Scientist: The target is mobile mystery protein B, from bacteria: MEEDDPLFQDDDEANTPLTTEEREQLIPSYITLRHELNEAEQVNIGEGLRWAMSRRRNVLDPDFLNELHHRMFGDVWRWAGQYRTTGRNIGVDAHRVAMDVRQTVDDVRYWVEHRTYPPDEIAVRFSHRLVDIHPYPNGNGRFSRLIGDLLARQLGQPPFSWGRANLVDAGETRTRYIAALRAADNHDITPLLAFSRS

The starting binder is a nanobody, numbered sequentially rather than by an antibody scheme: QVQLQESGGGLVQAGGSLRLSCAASGFTVGLYWMGWYRQAPGKEREFVAWISFFGSTNYADSVKGRFTISRDNAKNTVYLQMNSLKPEDTAVYYCARIFFYFLDEQVYWGQGTQVTVSS

Predicted starting complex, target first:
Amino acid sequence: MEEDDPLFQDDDEANTPLTTEEREQLIPSYITLRHELNEAEQVNIGEGLRWAMSRRRNVLDPDFLNELHHRMFGDVWRWAGQYRTTGRNIGVDAHRVAMDVRQTVDDVRYWVEHRTYPPDEIAVRFSHRLVDIHPYPNGNGRFSRLIGDLLARQLGQPPFSWGRANLVDAGETRTRYIAALRAADNHDITPLLAFSRS
Amino acid sequence: QVQLQESGGGLVQAGGSLRLSCAASGFTVGLYWMGWYRQAPGKEREFVAWISFFGSTNYADSVKGRFTISRDNAKNTVYLQMNSLKPEDTAVYYCARIFFYFLDEQVYWGQGTQVTVSS
Repeated sequence: MEEDDPLFQDDDEANTPLTTEEREQLIPSYITLRHELNEAEQVNIGEGLRWAMSRRRNVLDPDFLNELHHRMFGDVWRWAGQYRTTGRNIGVDAHRVAMDVRQTVDDVRYWVEHRTYPPDEIAVRFSHRLVDIHPYPNGNGRFSRLIGDLLARQLGQPPFSWGRANLVDAGETRTRYIAALRAADNHDITPLLAFSRS
Repeated sequence: QVQLQESGGGLVQAGGSLRLSCAASGFTVGLYWMGWYRQAPGKEREFVAWISFFGSTNYADSVKGRFTISRDNAKNTVYLQMNSLKPEDTAVYYCARIFFYFLDEQVYWGQGTQVTVSS
């Protein structure tokens, strides 16, 4: 007997379900189970990363951010690469998304130019700001961690582990990440910076 | 149709070397994090090494300087070169395919290969 495996569950963020309209934008007709969705998204994310690394990219550009999200999720979701138009239990008001993404990019450019923080911290702060904005209908956590790795690489740092050094307790990893994000929301980046290398 | 086939395990004297191989089919190893984990009898499975899709590597403290993970994308294969082996390295060694950026670790495990290091 097959285990119940609900398709619509956000696995790397606070529980923020897709709207009915957003769920209807699933592209592959064969996907009816969560693990099928996860596999399809993983393949698509890998293709997006390969695309991002095929040449030099300006990661501090809202158009690049949208293109990357599209390259990561666009085989699976028609809304990929498009800012959400819906409110969420996390994130900024939908009408502020574009403005807040642009402000974030401008702030990070300033930090890079002026060496405001060490390179790892710049990348982690960028990732955190994007999670906090929550620009897309879904995939924001994975997108923001991937962007953090791309920026870290461009700043001469190895990619982050994002809490994956131990694989024996995935539930604990999610709990630690969410706690670290809440600390960052309260102006303490240290837990998230430590999590990113753990 | 995802498959991981480990090979290269066996019995070796302390101070010796072994090279483990993990041949993958049904997916492209370079698009995933790939790792080696090990489990001694009566103990929990523990991390040994991983290689990211960027090609960067990480090692458990107990194996740093002795073990090297590598990948050959043309052969769709991941390797673990184990040098200066100690009796404490005796375990079943598992290849792992790891989804990147998921926090709920999506791990596909190989069947494992036994490594036994005699004193």

Where does it sit?

Colleague: Against several target helices and an adjoining loop. All structures and effects here are predicted, with no binding measurements behind them. A step's substitutions enter the working design only if predicted binding improves.

Scientist: If the binder carried Y101R and F102I, would binding get stronger?

Colleague: No, it is predicted to weaken sharply. In CDR3, Y101 hydrogen-bonds to target R145 and D149, and both rings touch R142. The variant cannot be placed reliably, perhaps because it loses both rings and brings positive charge near arginines.

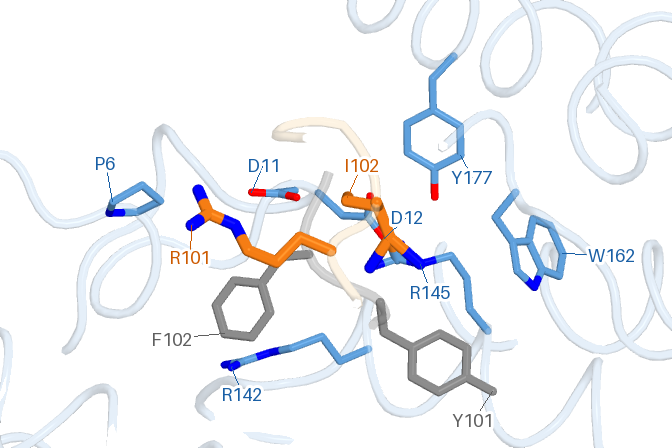
Y101R and F102I, old side chains gray and new orange, with target R142, R145 and W162 in blue. Each close-up shows one of several predicted models, with close polar atoms joined by dashes; some don't hold up in repeat predictions, and the text doesn't count them.

Scientist: Is the F54L, F99Y, F102S variant stronger or weaker?

Colleague: Weaker, in the prediction. F54 touches target L49, M53, D149 and P159, whereas leucine keeps only M53. Y99 and S102 merely graze the target, suggesting lost packing.

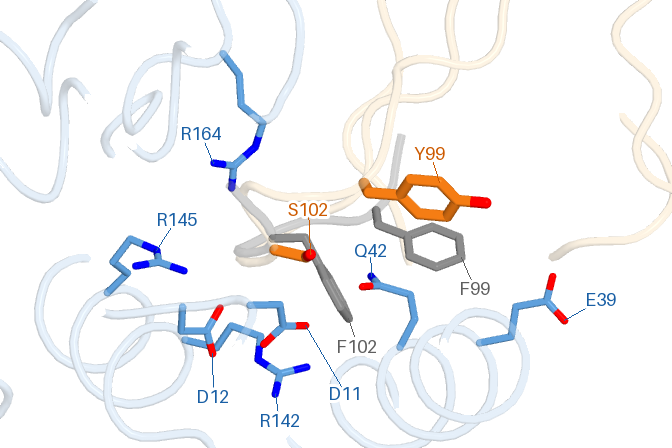
F102S and F99Y with target E39, Q42 and R142.

Scientist: Is binding lost with F99P and L103I?

Colleague: Yes, predicted binding declines. The binder shifts: position 99 leaves the target's Q42 helix for L167, and 103 trades its pocket around Y177 for R142. Proline may reshape CDR3.

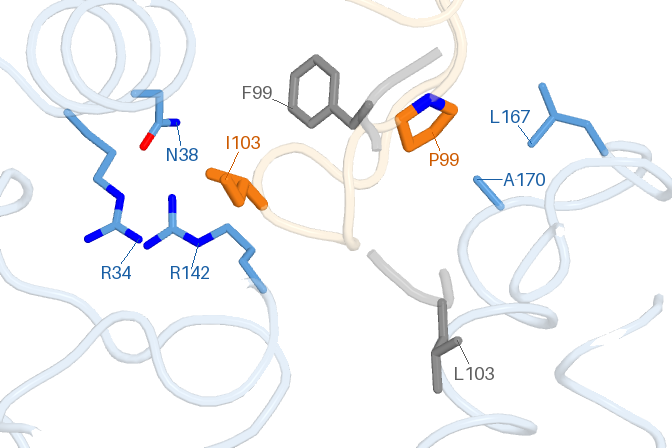
L103I and F99P, the old binder overlaid on the new pose, with target R142 and L167.

Scientist: What would you expect E105R to do to binding?

Colleague: Probably weaken it greatly. E105 lies against target L167 and A170, and the variant has no dependable pose. Charge reversal may be unwelcome at this arginine-rich site.

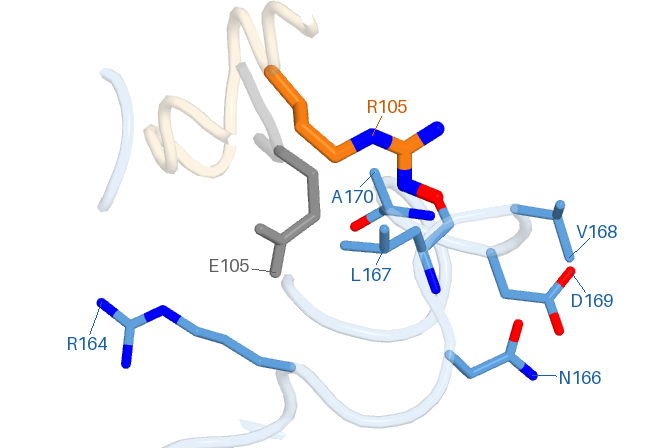
E105R with target R164, L167 and A170.

Scientist: Suppose Y32F and F53L are introduced. What happens?

Colleague: Binding likely improves, so both are kept. Without its hydroxyl, position 32 in CDR1 keeps target Q42 and adds nonpolar V43, while L53 still touches L49. Neither substitution can be credited alone.

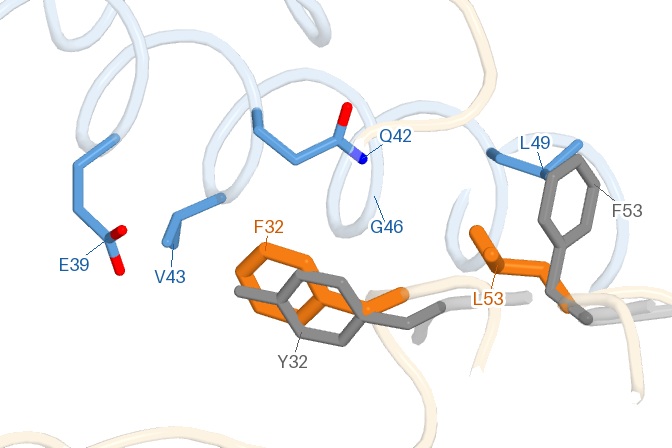
Y32F and F53L with target Q42, V43 and L49.

Scientist: Would L31A, F99Y and L103I strengthen binding?

Colleague: No, it is predicted to fall steeply. A31 loses target G46 and E47, and I103 exchanges D12 for F195. Y99 gains a hydrogen bond to target E39 but loses the backbone bond to R164.

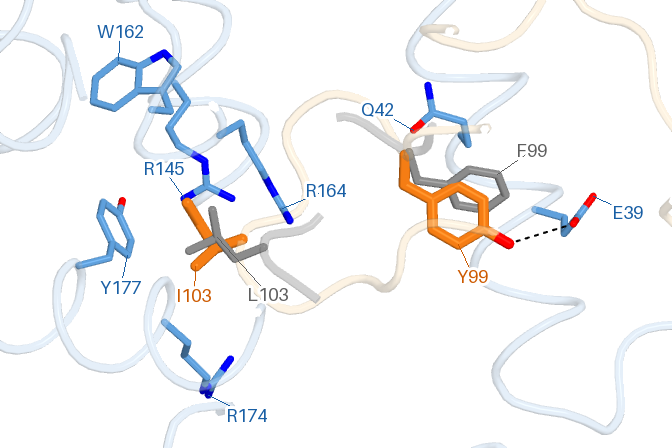
L103I and F99Y with target E39, R164 and Y177.

Scientist: Is the N58E, F99Y variant stronger or weaker than the working design?

Colleague: Much weaker, as modelled. Position 58 hardly engages the target before or after. Y99 again swaps the bond to target R164 for one to E39, making it the likelier cause.

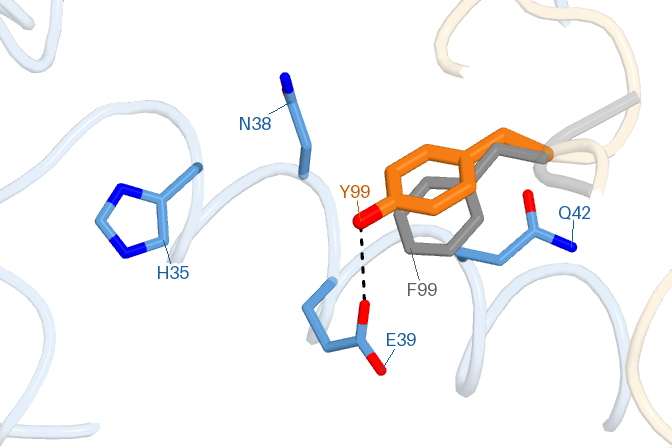
F99Y with target N38, E39 and Q42.

Scientist: Is binding lost with L31A, N58E and F100L?

Colleague: No, a gain is predicted, and all three stay. The pose shifts: position 100 leaves target S161, W162 and R164 for Q42 and I45, and the A31 and L100 backbones both bond to Q42. Smaller side chains may let that helix approach. E58 has no steady partner here.

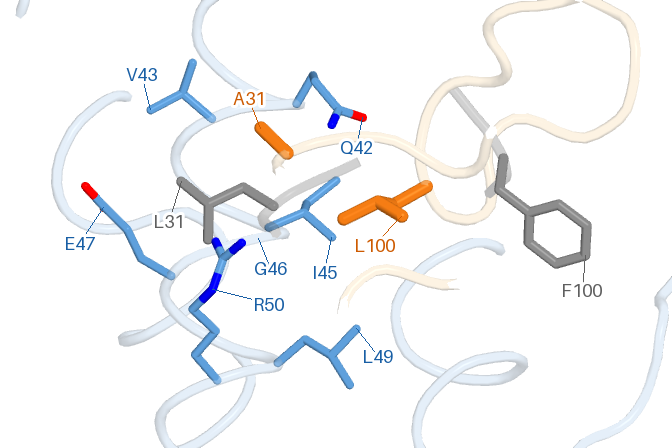
F100L and L31A with target Q42, I45 and G46.

Scientist: What would you expect from W50N and F102Q?

Colleague: Probably weaker binding. N50 gives up tryptophan's contacts with target S161, R164 and A165. Q102 hydrogen-bonds to target Q42, apparently too little to replace a ring touching N38, Q42, I45 and R142.

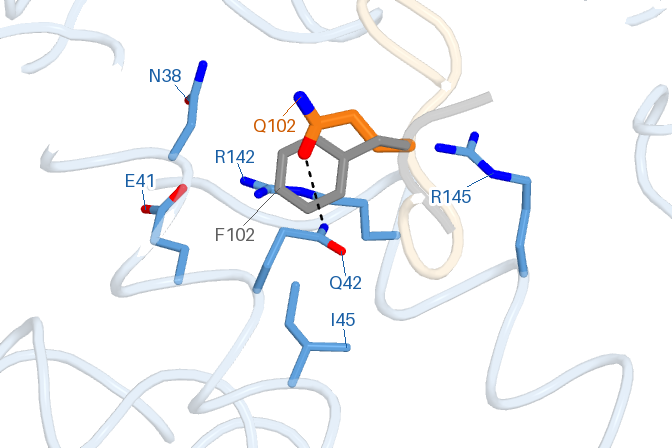
F102Q with target Q42, I45 and R142.

Scientist: Suppose the binder takes F32L, L53I and F102N?

Colleague: Binding probably weakens a great deal. L32 retains target Q42, and I53 engages L49 and R50 more closely. Position 102 again exchanges broad packing for a hydrogen bond, which may explain the loss.

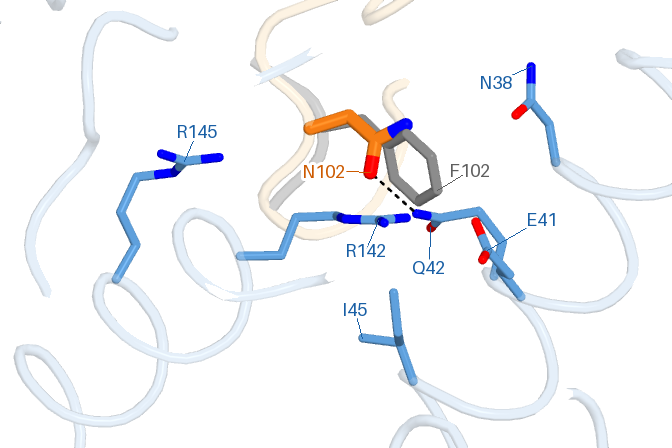
F102N with target N38, Q42 and I45.

Scientist: If it carried S56Y, would binding get stronger?

Colleague: Yes, it is predicted to, and Y56 is kept. Serine has no lasting contact, while tyrosine reaches from CDR2 to target P158 and P159. Aromatic faces generally stack well against prolines.

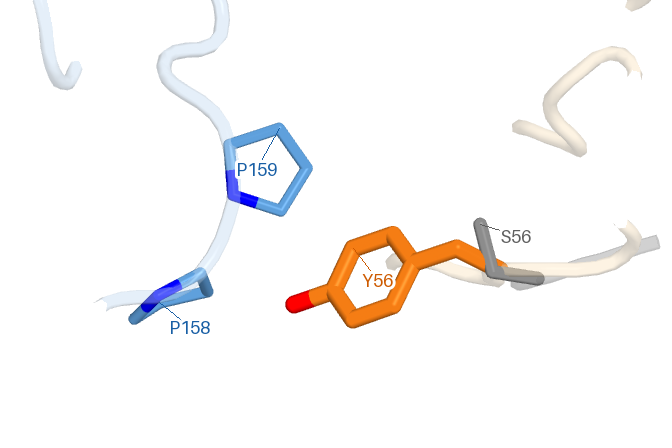
S56Y with target P158 and P159.

Scientist: Is the F99Y, L103P, D104G variant stronger or weaker?

Colleague: Far weaker, by prediction. Y99 loses target N38, and P103 loses W162 and R174. Glycine removes D104's hydrogen bonds to the target backbone from G171 to R174, where the carboxylate seems to cap a helix's start.

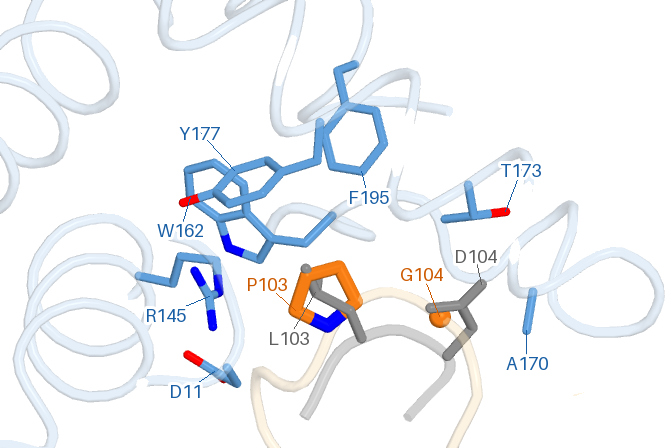
L103P and D104G with target W162, T173 and Y177.

Scientist: Is binding lost with L103F?

Colleague: Yes, predicted binding drops sharply. The ring keeps most of leucine's neighbours but loses target W162, and binder D104 loses its bond to R174. Those changes look modest for such a drop; crowding is possible.

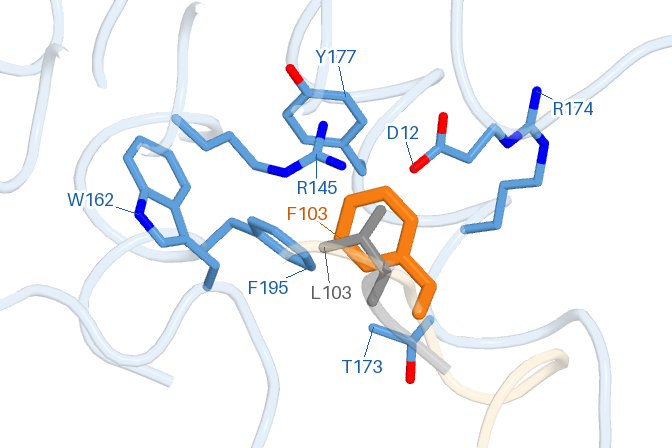
L103F with target W162, R174 and Y177.

Scientist: What should F99N, F102N and Q106I do to binding?

Colleague: Probably weaken it severely. The binder moves, and all three positions leave target N38. N99 hydrogen-bonds to target Q42 and R164, but N102 and I106 make only glancing contact. Small amides seem poor replacements for these rings.

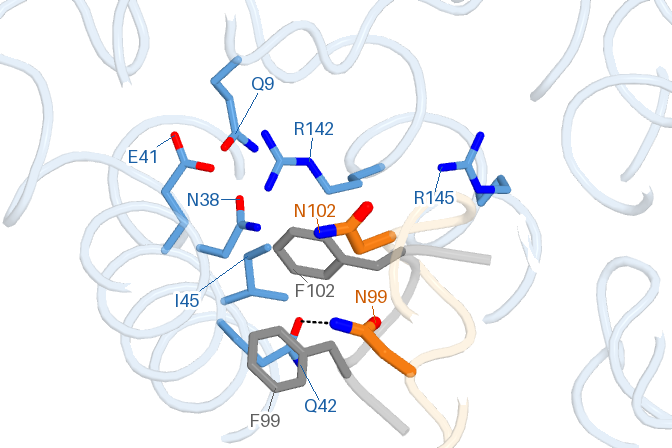
F102N and F99N with target N38, Q42 and R142.

Scientist: Suppose F32M, F54N and L100V go in?

Colleague: Binding likely becomes much weaker. M32 and V100 preserve their contacts, whereas N54 only skims target L49, R50 and M53. Losing phenylalanine's cover over that largely nonpolar patch is a plausible cause.

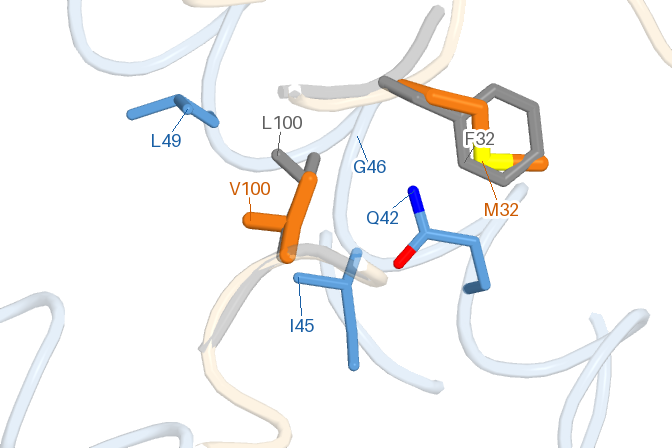
L100V and F32M with target Q42 and I45.

Scientist: Would G30S, Y56S and D104G make binding stronger?

Colleague: No, a large loss is predicted. S30 keeps the backbone bond to target R50, but S56 leaves the prolines and G104 forfeits aspartate's hydrogen bonds. Either loss could matter.

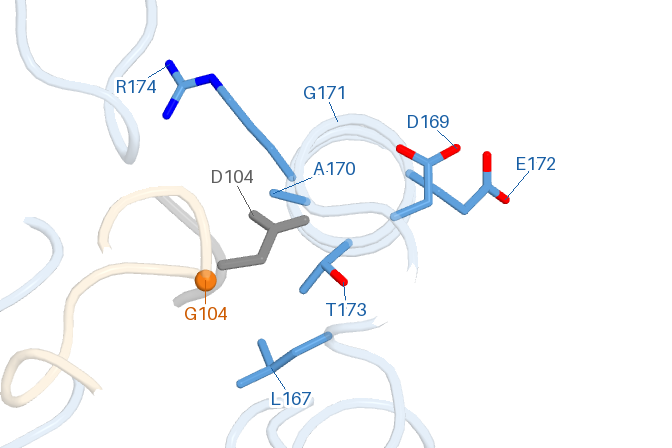
D104G with target G171, E172, T173 and R174.

Scientist: Is the F99T variant stronger or weaker?

Colleague: Much weaker, as computed. Phenylalanine spans target N38, E39 and Q42, while threonine reaches only Q42. Binder A31 and L100 also lose their bonds to Q42, so the ring may steady its surroundings.

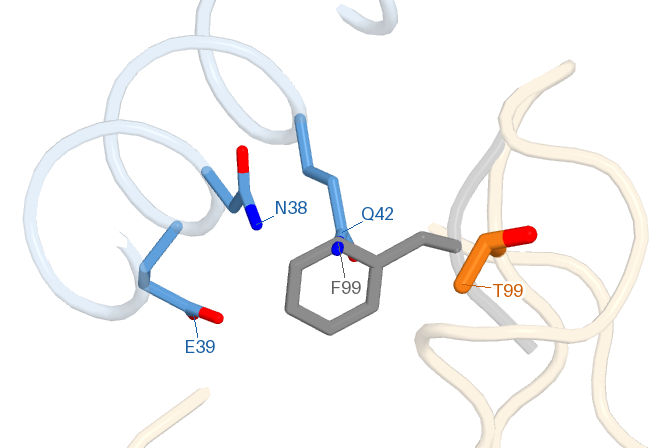
F99T with target N38, E39 and Q42.

Scientist: Which design comes out best?

Colleague: The one carrying L31A, Y32F, F53L, S56Y, N58E and F100L, with a confidently modelled interface and far better predicted binding than the start: QVQLQESGGGLVQAGGSLRLSCAASGFTVGAFWMGWYRQAPGKEREFVAWISLFGYTEYADSVKGRFTISRDNAKNTVYLQMNSLKPEDTAVYYCARIFLYFLDEQVYWGQGTQVTVSS

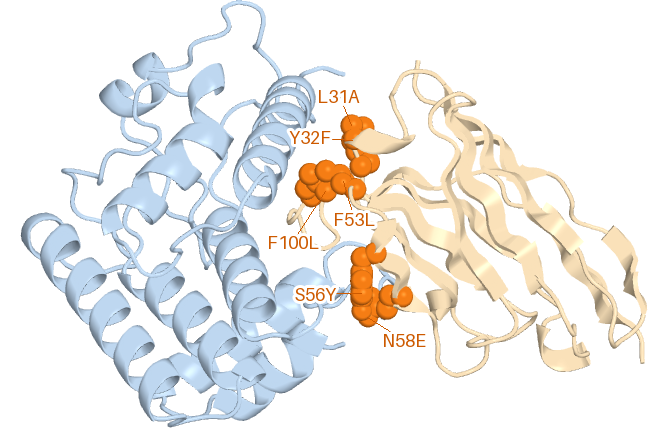
The final complex, target pale blue and binder pale orange, with substituted side chains as orange spheres.

Scientist: What does this target want from a binder?

Colleague: The predictions favor a CDR3 with phenylalanines at 99 and 102 against the target's Q42 helix, Y101 bonding to R145 and D149, and leucine at 103 beside W162 and Y177. They favor acidic residues too: in the final model, binder D104 holds the target backbone around T173, E105 pairs with R174, and E58 with R164. In CDR2, F54 covers target L49 and M53, and Y56 meets the prolines. Binder A31 and L100 offer backbone bonds to Q42.

They disfavor arginine at 105, phenylalanine at 103, glycine at 104, and polar replacements at 54, 99 or 102. Only S56Y, F99T, L103F and E105R are seen in isolation, so the other preferences are inferences from combined substitutions and modelled contacts.